The target is the DH domain of human Rho guanine nucleotide exchange factor 15.

Target sequence: RMQESLFEVVTSEASYLRSLRLLTDTFVLSQALRDTLTPRDHHTLFSNVQRVQGVSERFLATLLSRVRSSPHISDLCDVVHAHAVGPFSVYVDYVRNQQYQEETYSRLMDTNVRFSAELRRLQSLPKCERLPLPSFLLLPFQRITRLRMLLQNILRQTEEGSSRQENAQKALGAVSKIIERCSAE

Starting minibinder sequence: EKFSPKIAARQMRIMILMFVGPELTPEQRKEVRSAPFEEVKEIFKELLGERFKNDPELLEALFNA

Predicted starting complex, target first:
């Protein structure tokens, strides 16, 4: 039960990273799509998502290193905490800027026929599985909410007074602070 | 609580406008951009409830802020 919850942190991060890579490879790095946009609009539309991807890559690599060192996972919440107090600040930036991301997306869909035509073409590629660009742009926000829930599940399974409980409490607190900072001015 | 009502409302407006905004009139989009939490929650349920029905932790975070 605890092992399944810890393993879920790893597997859900891997799945999330696959989706971020798809977003980057299909849309962010598409020259054809970039050619429909000013550099400013491209930057605002995709925000710091490539930095978010880089953080996810390093976070997953650390999680996998811990899992590979033992067939029984002793704890992962110290790894989550370490990332939540530093590298995960990229999520705060991403979520705070989603207002501008949406405004840019909406304007481009209304006024830029070349953009909307090229976007429609890219979204129809089989690898996108019929998912529209907004589905990918929401991934970092959804990830933070999912991660908080997974940490709550882990915390509920820890023994009172244990180091696992302390690590889960610290990780949950740090991720909760990420969420709070998303609303701060 | 997962989010403040302020951030939950903001995120719901963003999601509505990104997913269904092209199908809304300019007046409807303006209404969404200014909708308070309880109103935007109802609009979200109507327009996006089916799309996110399989993500209950997201819905819990947004609706019960």
């Amino acid at each position: 039960r605890m092992q399944e919850s810890l393993f879920e942190v790893v597997t859900s991060e891997a799945s999330y990273l696959r989706s971020l890579r798809l977003l980057t490879d299909t849309f962010v790095l598409s020259q054809a799509l970039r050619d429909t946009l000013t550099p400013r609009d491209h930057h605002t539309l995709f925000s710091n998502v490539q930095r978010v991807q880089g953080v996810s890559e390093r976070f997953l690599a650390t999680l996998l290193s811990r899992v590979r060192s033992s067939p029984h996972i002793s704890d992962l919440c110290d790894v989550v905490h370490a990332h939540a107090v530093g590298p995960f600040s990229v999520y705060v930036d991403y979520v705070r800027n989603q207002q501008y991301q949406e405004e840019t997306y909406s304007r481009l869909m209304d006024t830029n026929v070349r953009f909307s035509a090229e976007l429609r073409r890219l979204q129809s590629l089989p690898k996108c599985e019929r998912l529209p660009l907004p589905s990918f742009l929401l991934l970092p926000f959804q990830r933070i909410t999912r991660l908080r829930m997974l940490l709550q599940n882990i915390l509920r399974q820890t023994e009172e007074g244990s180091s696992r409980q302390e690590n889960a409490q610290k990780a949950l607190g740090a991720v909760s602070k990420i969420i709070e900072r998303c609303s701060a001015e | 609580e997962k989010f403040s009502p302020k951030i939950a409302a903001r995120q719901m407006r963003i999601m509505i406008l990104m997913f269904v905004g092209p199908e809304l009139t300019p007046e409807q989009r303006k209404e969404v951009r200014s909708a308070p939490f309880e109103e935007v929650k109802e609009i979200f349920k109507e327009l996006l409830g089916e799309r996110f029905k399989n993500d209950p932790e997201l819905l819990e975070a947004l609706f019960n802020a």

All structures and binding outcomes here are computed predictions, with no experimental measurements behind them.

Problem 1. In the starting binder, the current lead, loop residue F3 touches target F141, T145 and I179. On helix 1, I7 touches target C182 and S183, while Q11 hydrogen-bonds to target Q98 and touches F141. Is a gain, a loss or no change predicted from F3I, I7T and Q11Y?

Solution. A loss. I3 lets go of target T145, T7 trades C182 contact for hydrogen bonds to S183, and Y11 bonds to the L138 backbone instead of Q98. The new bonds may not repay the lost contacts.

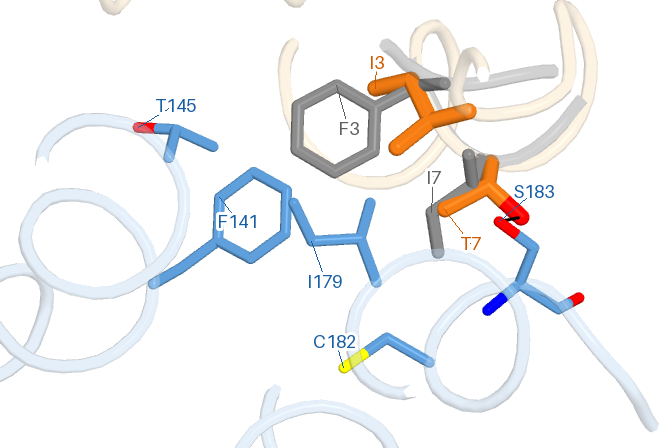
F3I and I7T near target F141, I179 and S183, with old side chains gray, new ones orange and target residues blue. Dashes in these pictures mark polar contacts in a single prediction; the discussion ignores those that don't recur across predictions.

Problem 2. Binder L58, on helix 4, rests against target F141. Relative to the current lead, is the L58F variant predicted to bind more tightly or more loosely?

Solution. Neither; modelled affinity is about the same, so the swap is set aside. The ring adds target Q142 and T145, but binder L62 loses F141, possibly cancelling the benefit.

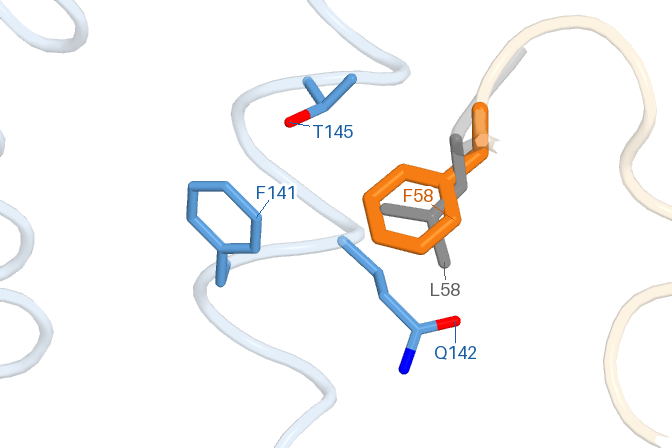
L58F beside target F141, Q142 and T145.

Problem 3. Binder loop residue K2 grazes target R148 and I179, F3 touches F141, T145 and I179, and Q11 meets Q98 and F141. If built, would the K2F, F3I, Q11W variant be expected to beat the current lead?

Solution. Probably not; it is predicted to fall short. F2 reaches target T145, R148 and I179, and W11 adds L138, but I3 keeps only F141. Tryptophan may be too bulky here, though its effect is not isolated.

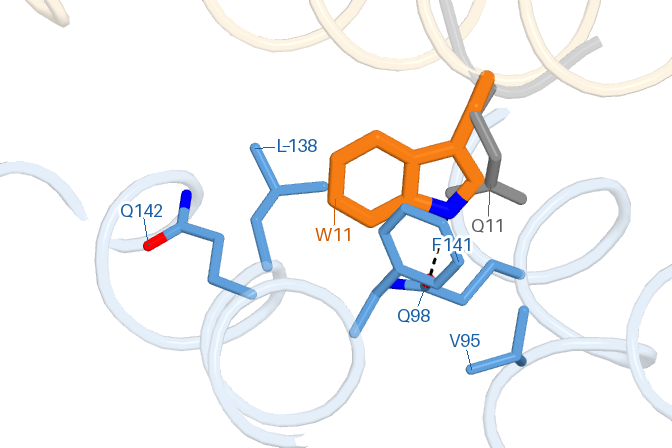
Q11W among target Q98, L138 and F141.

Problem 4. On binder helix 1, I14 lies against target Q98, Q99 and E102, and F19 covers P132, P134, S135 and L138. Binder F3 touches target F141, T145 and I179. How should the F3L, I14L, F19P variant rank against the current lead?

Solution. Below it in predicted binding. L3 retains only target F141, L14 loses Q99, and P19 merely brushes P134. Proline removes a broad nonpolar surface and may also disturb the helix.

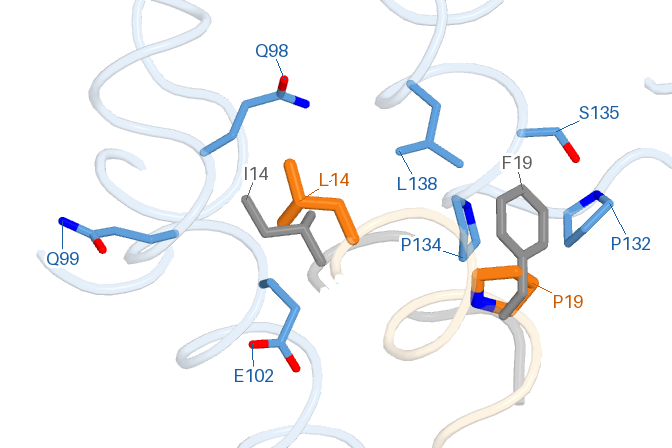
I14L and F19P facing target Q98, E102, P134 and L138.

Problem 5. Binder P22, on helix 1, has no lasting contact with the target. What binding outcome is predicted for P22Q?

Solution. Improved binding, and this variant becomes the current lead. Q22 lies against target M109 and hydrogen-bonds to D110. The longer side chain probably helps by extending the interface, its amide offering a donor to the acidic group.

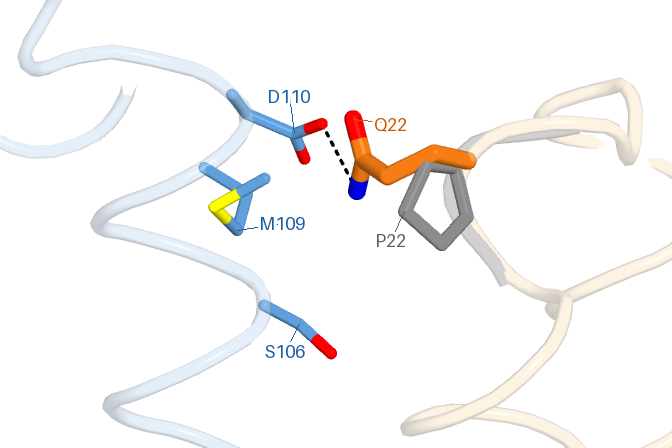
P22Q near target S106, M109 and D110.

Problem 6. Binder I7 touches target C182 and S183, F19 covers the patch around P134, and L58 meets F141. How is the I7Y, F19P, L58H variant predicted to bind compared with the current lead?

Solution. Far more weakly. Y7 adds target V95 and F141, and H58 adds Q142, T145 and M149, but P19 only skims P134 and L138, and binder F3 loses F141. Extra contacts elsewhere apparently cannot offset these losses.

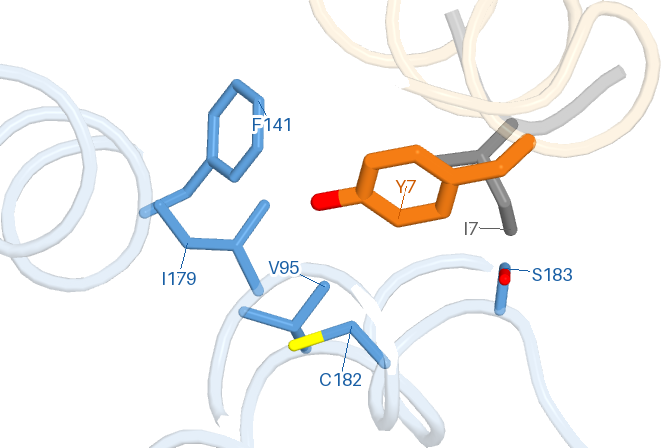
I7Y among target V95, F141, C182 and S183.

Problem 7. Binder M18, on helix 1, nestles among target E102, Y105, P134 and L137. Binder F3 touches target F141, T145 and I179, and I7 touches C182 and S183. Do F3L, I7T and M18F bring a predicted gain, loss or no change?

Solution. Essentially no change, so the current lead stays. F18 adds target Q101 and L138, while L3 loses T145 and T7 loses C182. The larger ring may compensate for the two smaller side chains.

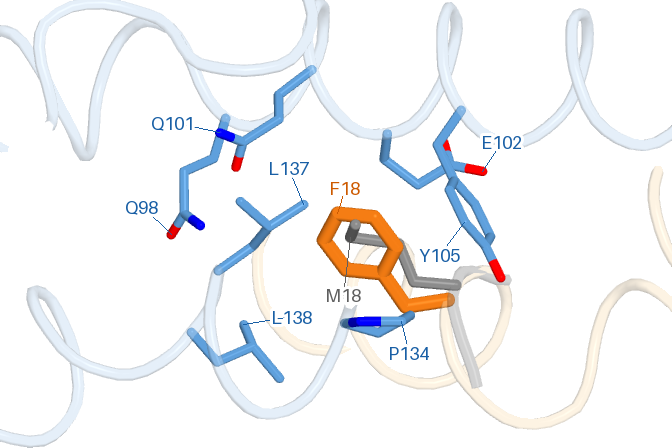
M18F among target Q101, E102, Y105, P134, L137 and L138.

Problem 8. Binder F3 and L58 share target F141, and binder I14 lies along target Q98, Q99 and E102. Is the F3I, I14H, L58T variant modelled as a tighter or looser binder than the current lead?

Solution. Looser. H14 hydrogen-bonds to the target's Q98 backbone but leaves Q99 and E102. T58 bonds to target Q142, and I3 touches only I179. Withdrawing two nonpolar partners from F141 plausibly costs more than these bonds return.

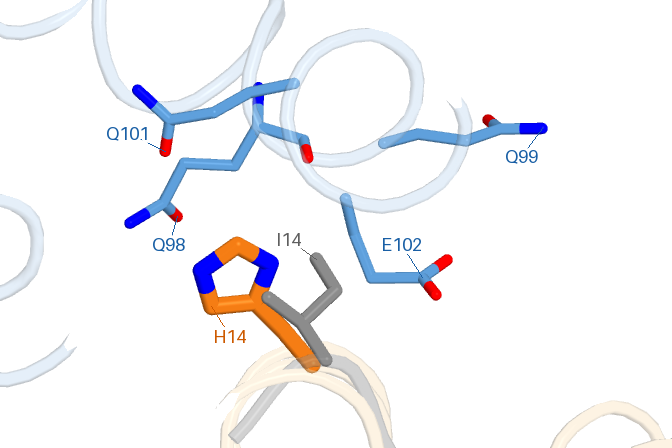
I14H beside target Q98, Q99 and E102.

Problem 9. Binder F3 touches target F141, T145 and I179, L58 touches F141, and V20 on helix 1 has no stable target partner. Would the F3M, V20A, L58F variant, once built, be expected to outbind the current lead?

Solution. Most likely, yes, and all three swaps are carried forward. M3 keeps only target F141, F58 spans F141, Q142 and T145, and A20 remains out of contact. L58F alone made little difference earlier, so the predicted gain may come from the other swaps or the combination; the contacts do not settle it.

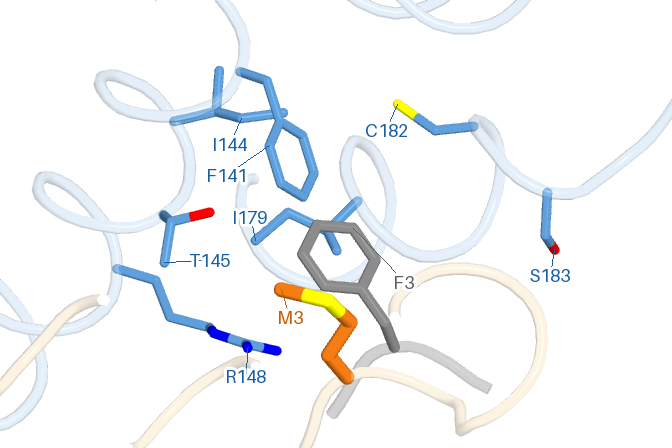
F3M near target F141, T145 and I179.

Problem 10. Binder Q11 meets target Q98 and F141, Q22 meets M109 and D110, and L62 on helix 4 touches F141. Where should the Q11Y, Q22E, L62F variant rank against the current lead?

Solution. Far below it in predicted binding. Y11 exchanges its bond to target Q98 for one to the L138 backbone, E22 leaves M109 and D110 for a salt bridge with R120, and F62 keeps F141. Repulsion from D110 and tyrosine's bulk may both contribute.

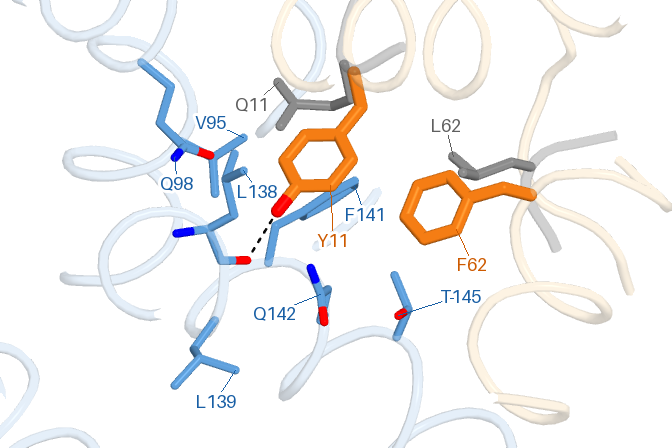
Q11Y and L62F around target Q98, L138, F141 and Q142.

Problem 11. Binder F19 covers target P132, P134, S135 and L138. How would you characterise the predicted outcome of F19L?

Solution. Binding is about unchanged, and F19 stays. L19 holds target P134 and L138, suggesting that a smaller nonpolar side chain suffices. Elsewhere, binder K6 gains a salt bridge with target E185, while binder Q22 loses its bond to D110.

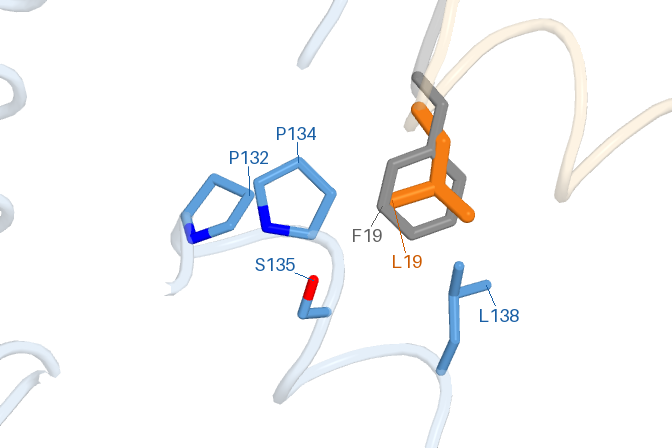
F19L against target P132, P134, S135 and L138.

Problem 12. Binder loop residue S4 makes no consistent contact, F19 covers the target's P134 patch, and F58 spans target F141, Q142 and T145. Compared with the current lead, how is the S4P, F19P, F58L variant expected to bind?

Solution. Much more weakly. P4 meets target E180, P19 retains P134 and L138, and L58 loses F141. Leucine at binder position 19 was tolerated with those same partners, so proline's effect on the helix is a suspect, alongside reduced cover of F141.

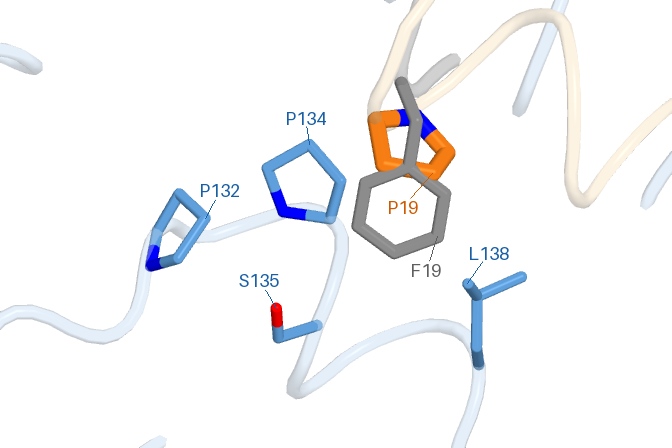
F19P opposite target P132, P134, S135 and L138.

Problem 13. Binder E1 skims target R148, Q152 and S176, I7 now touches F141, I179, E180 and S183, and E23 on helix 1 has no regular partner. Is the prediction for E1Q, I7L and E23K a gain, a loss or no change?

Solution. A slight gain, making this the current lead. Q1 hydrogen-bonds to target S176 and, through its own backbone, to R148. L7 trades target E180 for C182, while K23 stays out of contact. Binder R10 shifts its bonds from the backbone of target V95 and R96 to that of C182 and S183. A closer fit along this target helix may account for the edge.

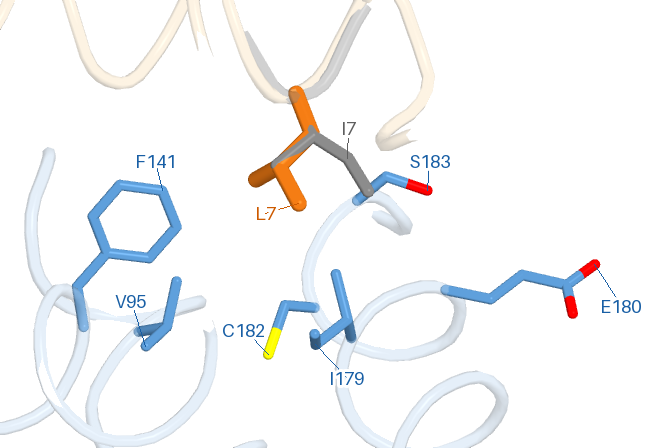
I7L among target F141, I179, C182 and S183.

Problem 14. Binder M3 touches target F141, L7 sits among F141, I179, C182 and S183, and R51 on helix 3 grazes P132 and S135. Should M3R, L7T and R51W make predicted binding tighter or looser than the current lead's?

Solution. Far looser. R3 leaves target F141 and lies near R148, T7 keeps only S183, and W51 meets L131 and P132. Adjacent positive charges and lost nonpolar contact are likely contributors.

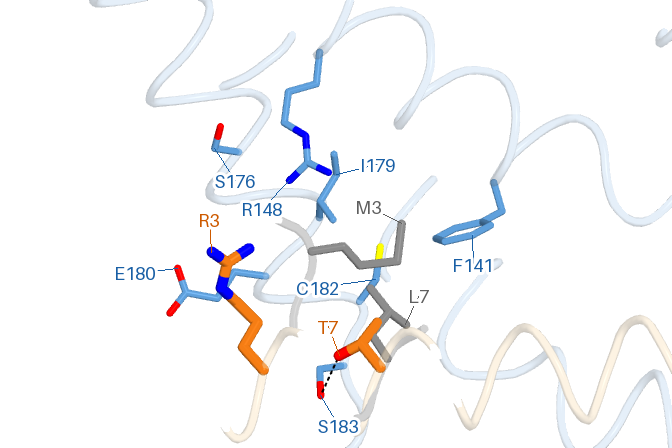
L7T and M3R near target F141, R148, E180 and S183.

Problem 15. Binder Q11 meets target Q98 and F141, I14 lines Q98, Q99 and E102, and F58 touches F141 and Q142. Assuming it were built, would the Q11N, I14N, F58Y variant beat the current lead?

Solution. Probably not; its computed binding falls short. N11 loses the bond to target Q98, N14 keeps only E102, and Y58 trades F141 for T145. Asparagine may be too short at 11 and too small and polar at 14.

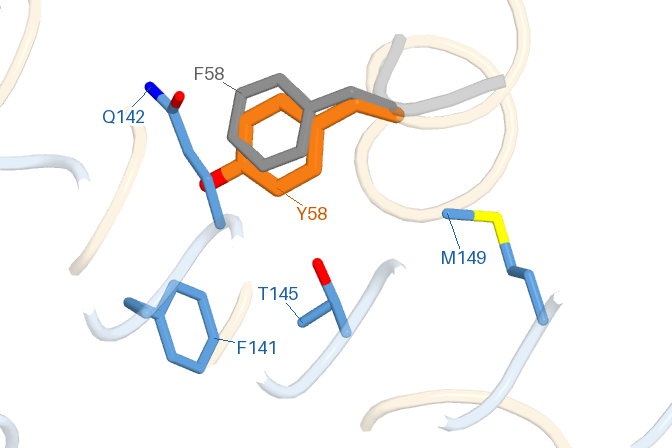
F58Y beside target F141, Q142 and T145.

Problem 16. Binder Q1 bonds to target R148 and S176, Q11 meets Q98 and F141, and I14 lines Q98, Q99 and E102. How should the Q1M, Q11Y, I14F variant be ranked against the current lead?

Solution. Far below it in modelled binding. M1 loses target S176, Y11 and F14 both reach L138, and F14 leaves Q99. Binder L7 also loses target I179, and Q22 its bond to D110, suggesting that two neighbouring rings unsettle the seating of helix 1.

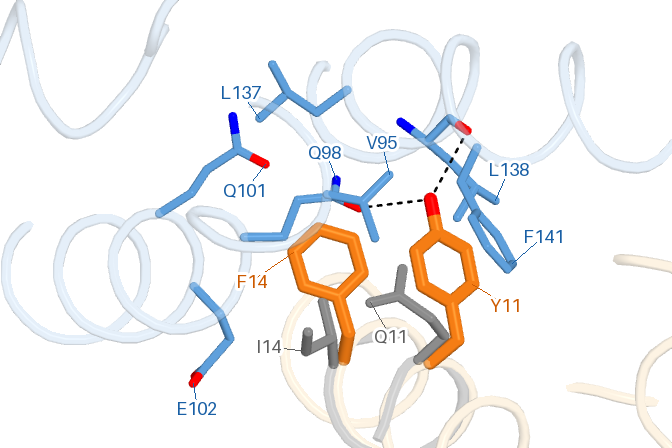
Q11Y and I14F facing target Q98, E102, L138 and F141.

Problem 17. Binder L7 touches target F141, I179, C182 and S183, Q11 meets Q98 and F141, and A61 on helix 4 makes no persistent contact. What binding outcome is expected from L7T, Q11M and A61G?

Solution. Roughly unchanged binding, so none is kept. T7 hydrogen-bonds to target S183, M11 lies against V95 and F141, and G61 remains out of contact. Flexible methionine, together with new bonds from binder S4 to target E180, may offset the lost contacts.

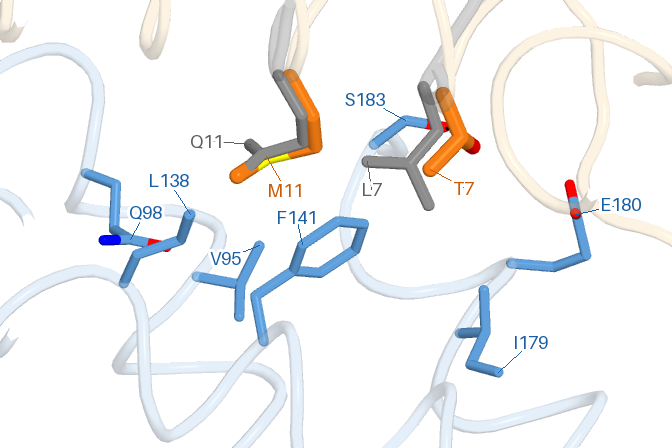
L7T and Q11M near target V95, Q98, F141 and S183.

Problem 18. Binder R33, on helix 2, forms a salt bridge with target E102. Binder L7 touches target F141, I179, C182 and S183, and R51 brushes P132 and S135. How does predicted binding with L7S, R33N and R51F compare with the current lead's?

Solution. It is far weaker. S7 holds only target S183, N33 loses the salt bridge, and F51 meets L131 and S135. Giving up both a charge pair and nonpolar contact probably outweighs anything the ring adds.

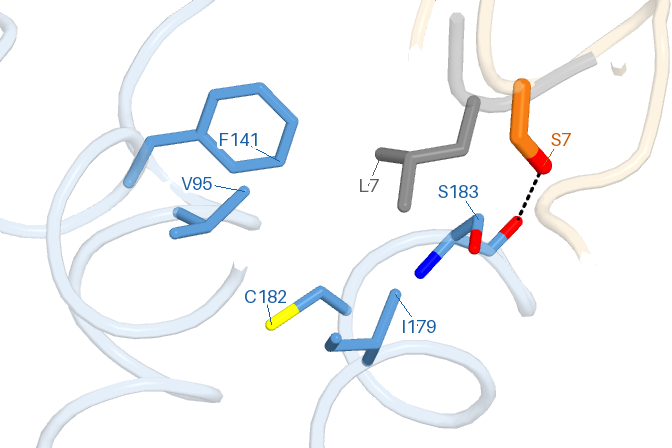
L7S near target F141, I179, C182 and S183.

Problem 19. Binder L7 spans the site between target F141 and S183, Q22 meets M109 and D110, and R51 grazes P132 and S135. Is a gain, a loss or no change expected from L7T, Q22M and R51F?

Solution. A loss. T7 keeps target F141 and bonds to E180 and S183, F51 touches S135, and M22 only skims M109. Methionine cannot replace the amide's bond to target D110, a plausible cause given the earlier benefit of P22Q.

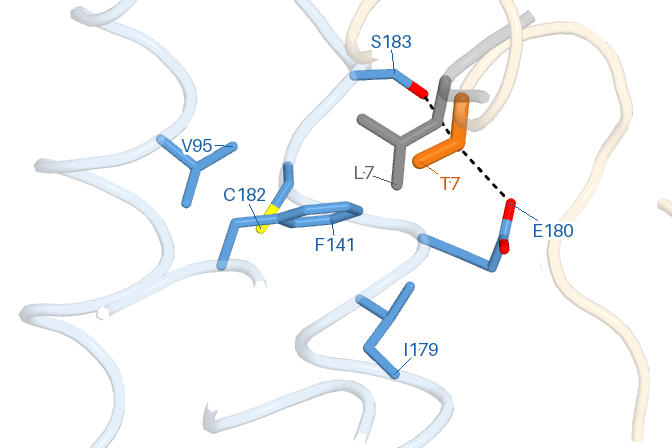
L7T beside target F141, E180 and S183.

The best design overall comes from trial 13. It carries E1Q, F3M, I7L, V20A, P22Q, E23K and L58F, and is predicted to bind far better than the starting design, with a confidently modelled interface.

Final sequence: QKMSPKLAARQMRIMILMFAGQKLTPEQRKEVRSAPFEEVKEIFKELLGERFKNDPEFLEALFNA

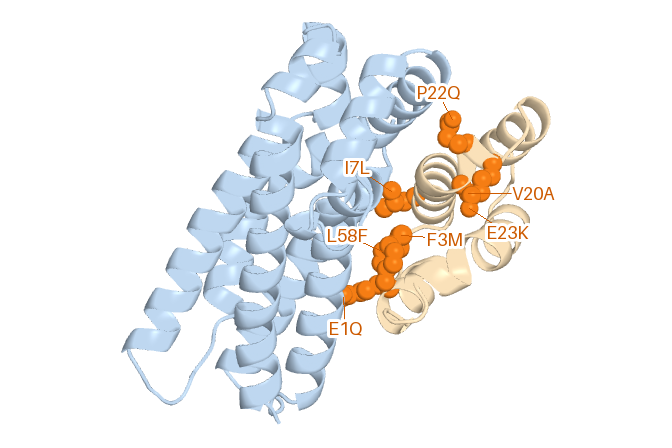
The final complex, with the target pale blue, the binder pale orange and side chains that differ from the start as orange spheres.

For this target, the predictions favor nonpolar side chains gathered around target F141, supplied by binder M3, L7, F58 and L62. Helix 1 carries much of the remaining interface: binder I14 lies along target Q98, Q99 and E102, while binder M15, M18 and F19 cover the surface around target P134 and L138. Leucine also serves at 19, and position 11 seems to suit a slender, flexible glutamine or methionine.

The target's acidic residues appear to want hydrogen-bond donors or positive charges. Binder Q22, bonding to target D110, is the only predicted gain traced to a single swap. Binder R29 and R33 form salt bridges with target D110 and E102, respectively.

The predictions disfavor binders with proline at 19, aromatics at 11 or 51, isoleucine or arginine at 3, glutamate or methionine at 22, asparagine at 33, or any tested replacement of I14. Each came with other swaps, so these cautions are inferences. Throughout, new contacts seldom improve predicted binding when they come at the expense of established ones.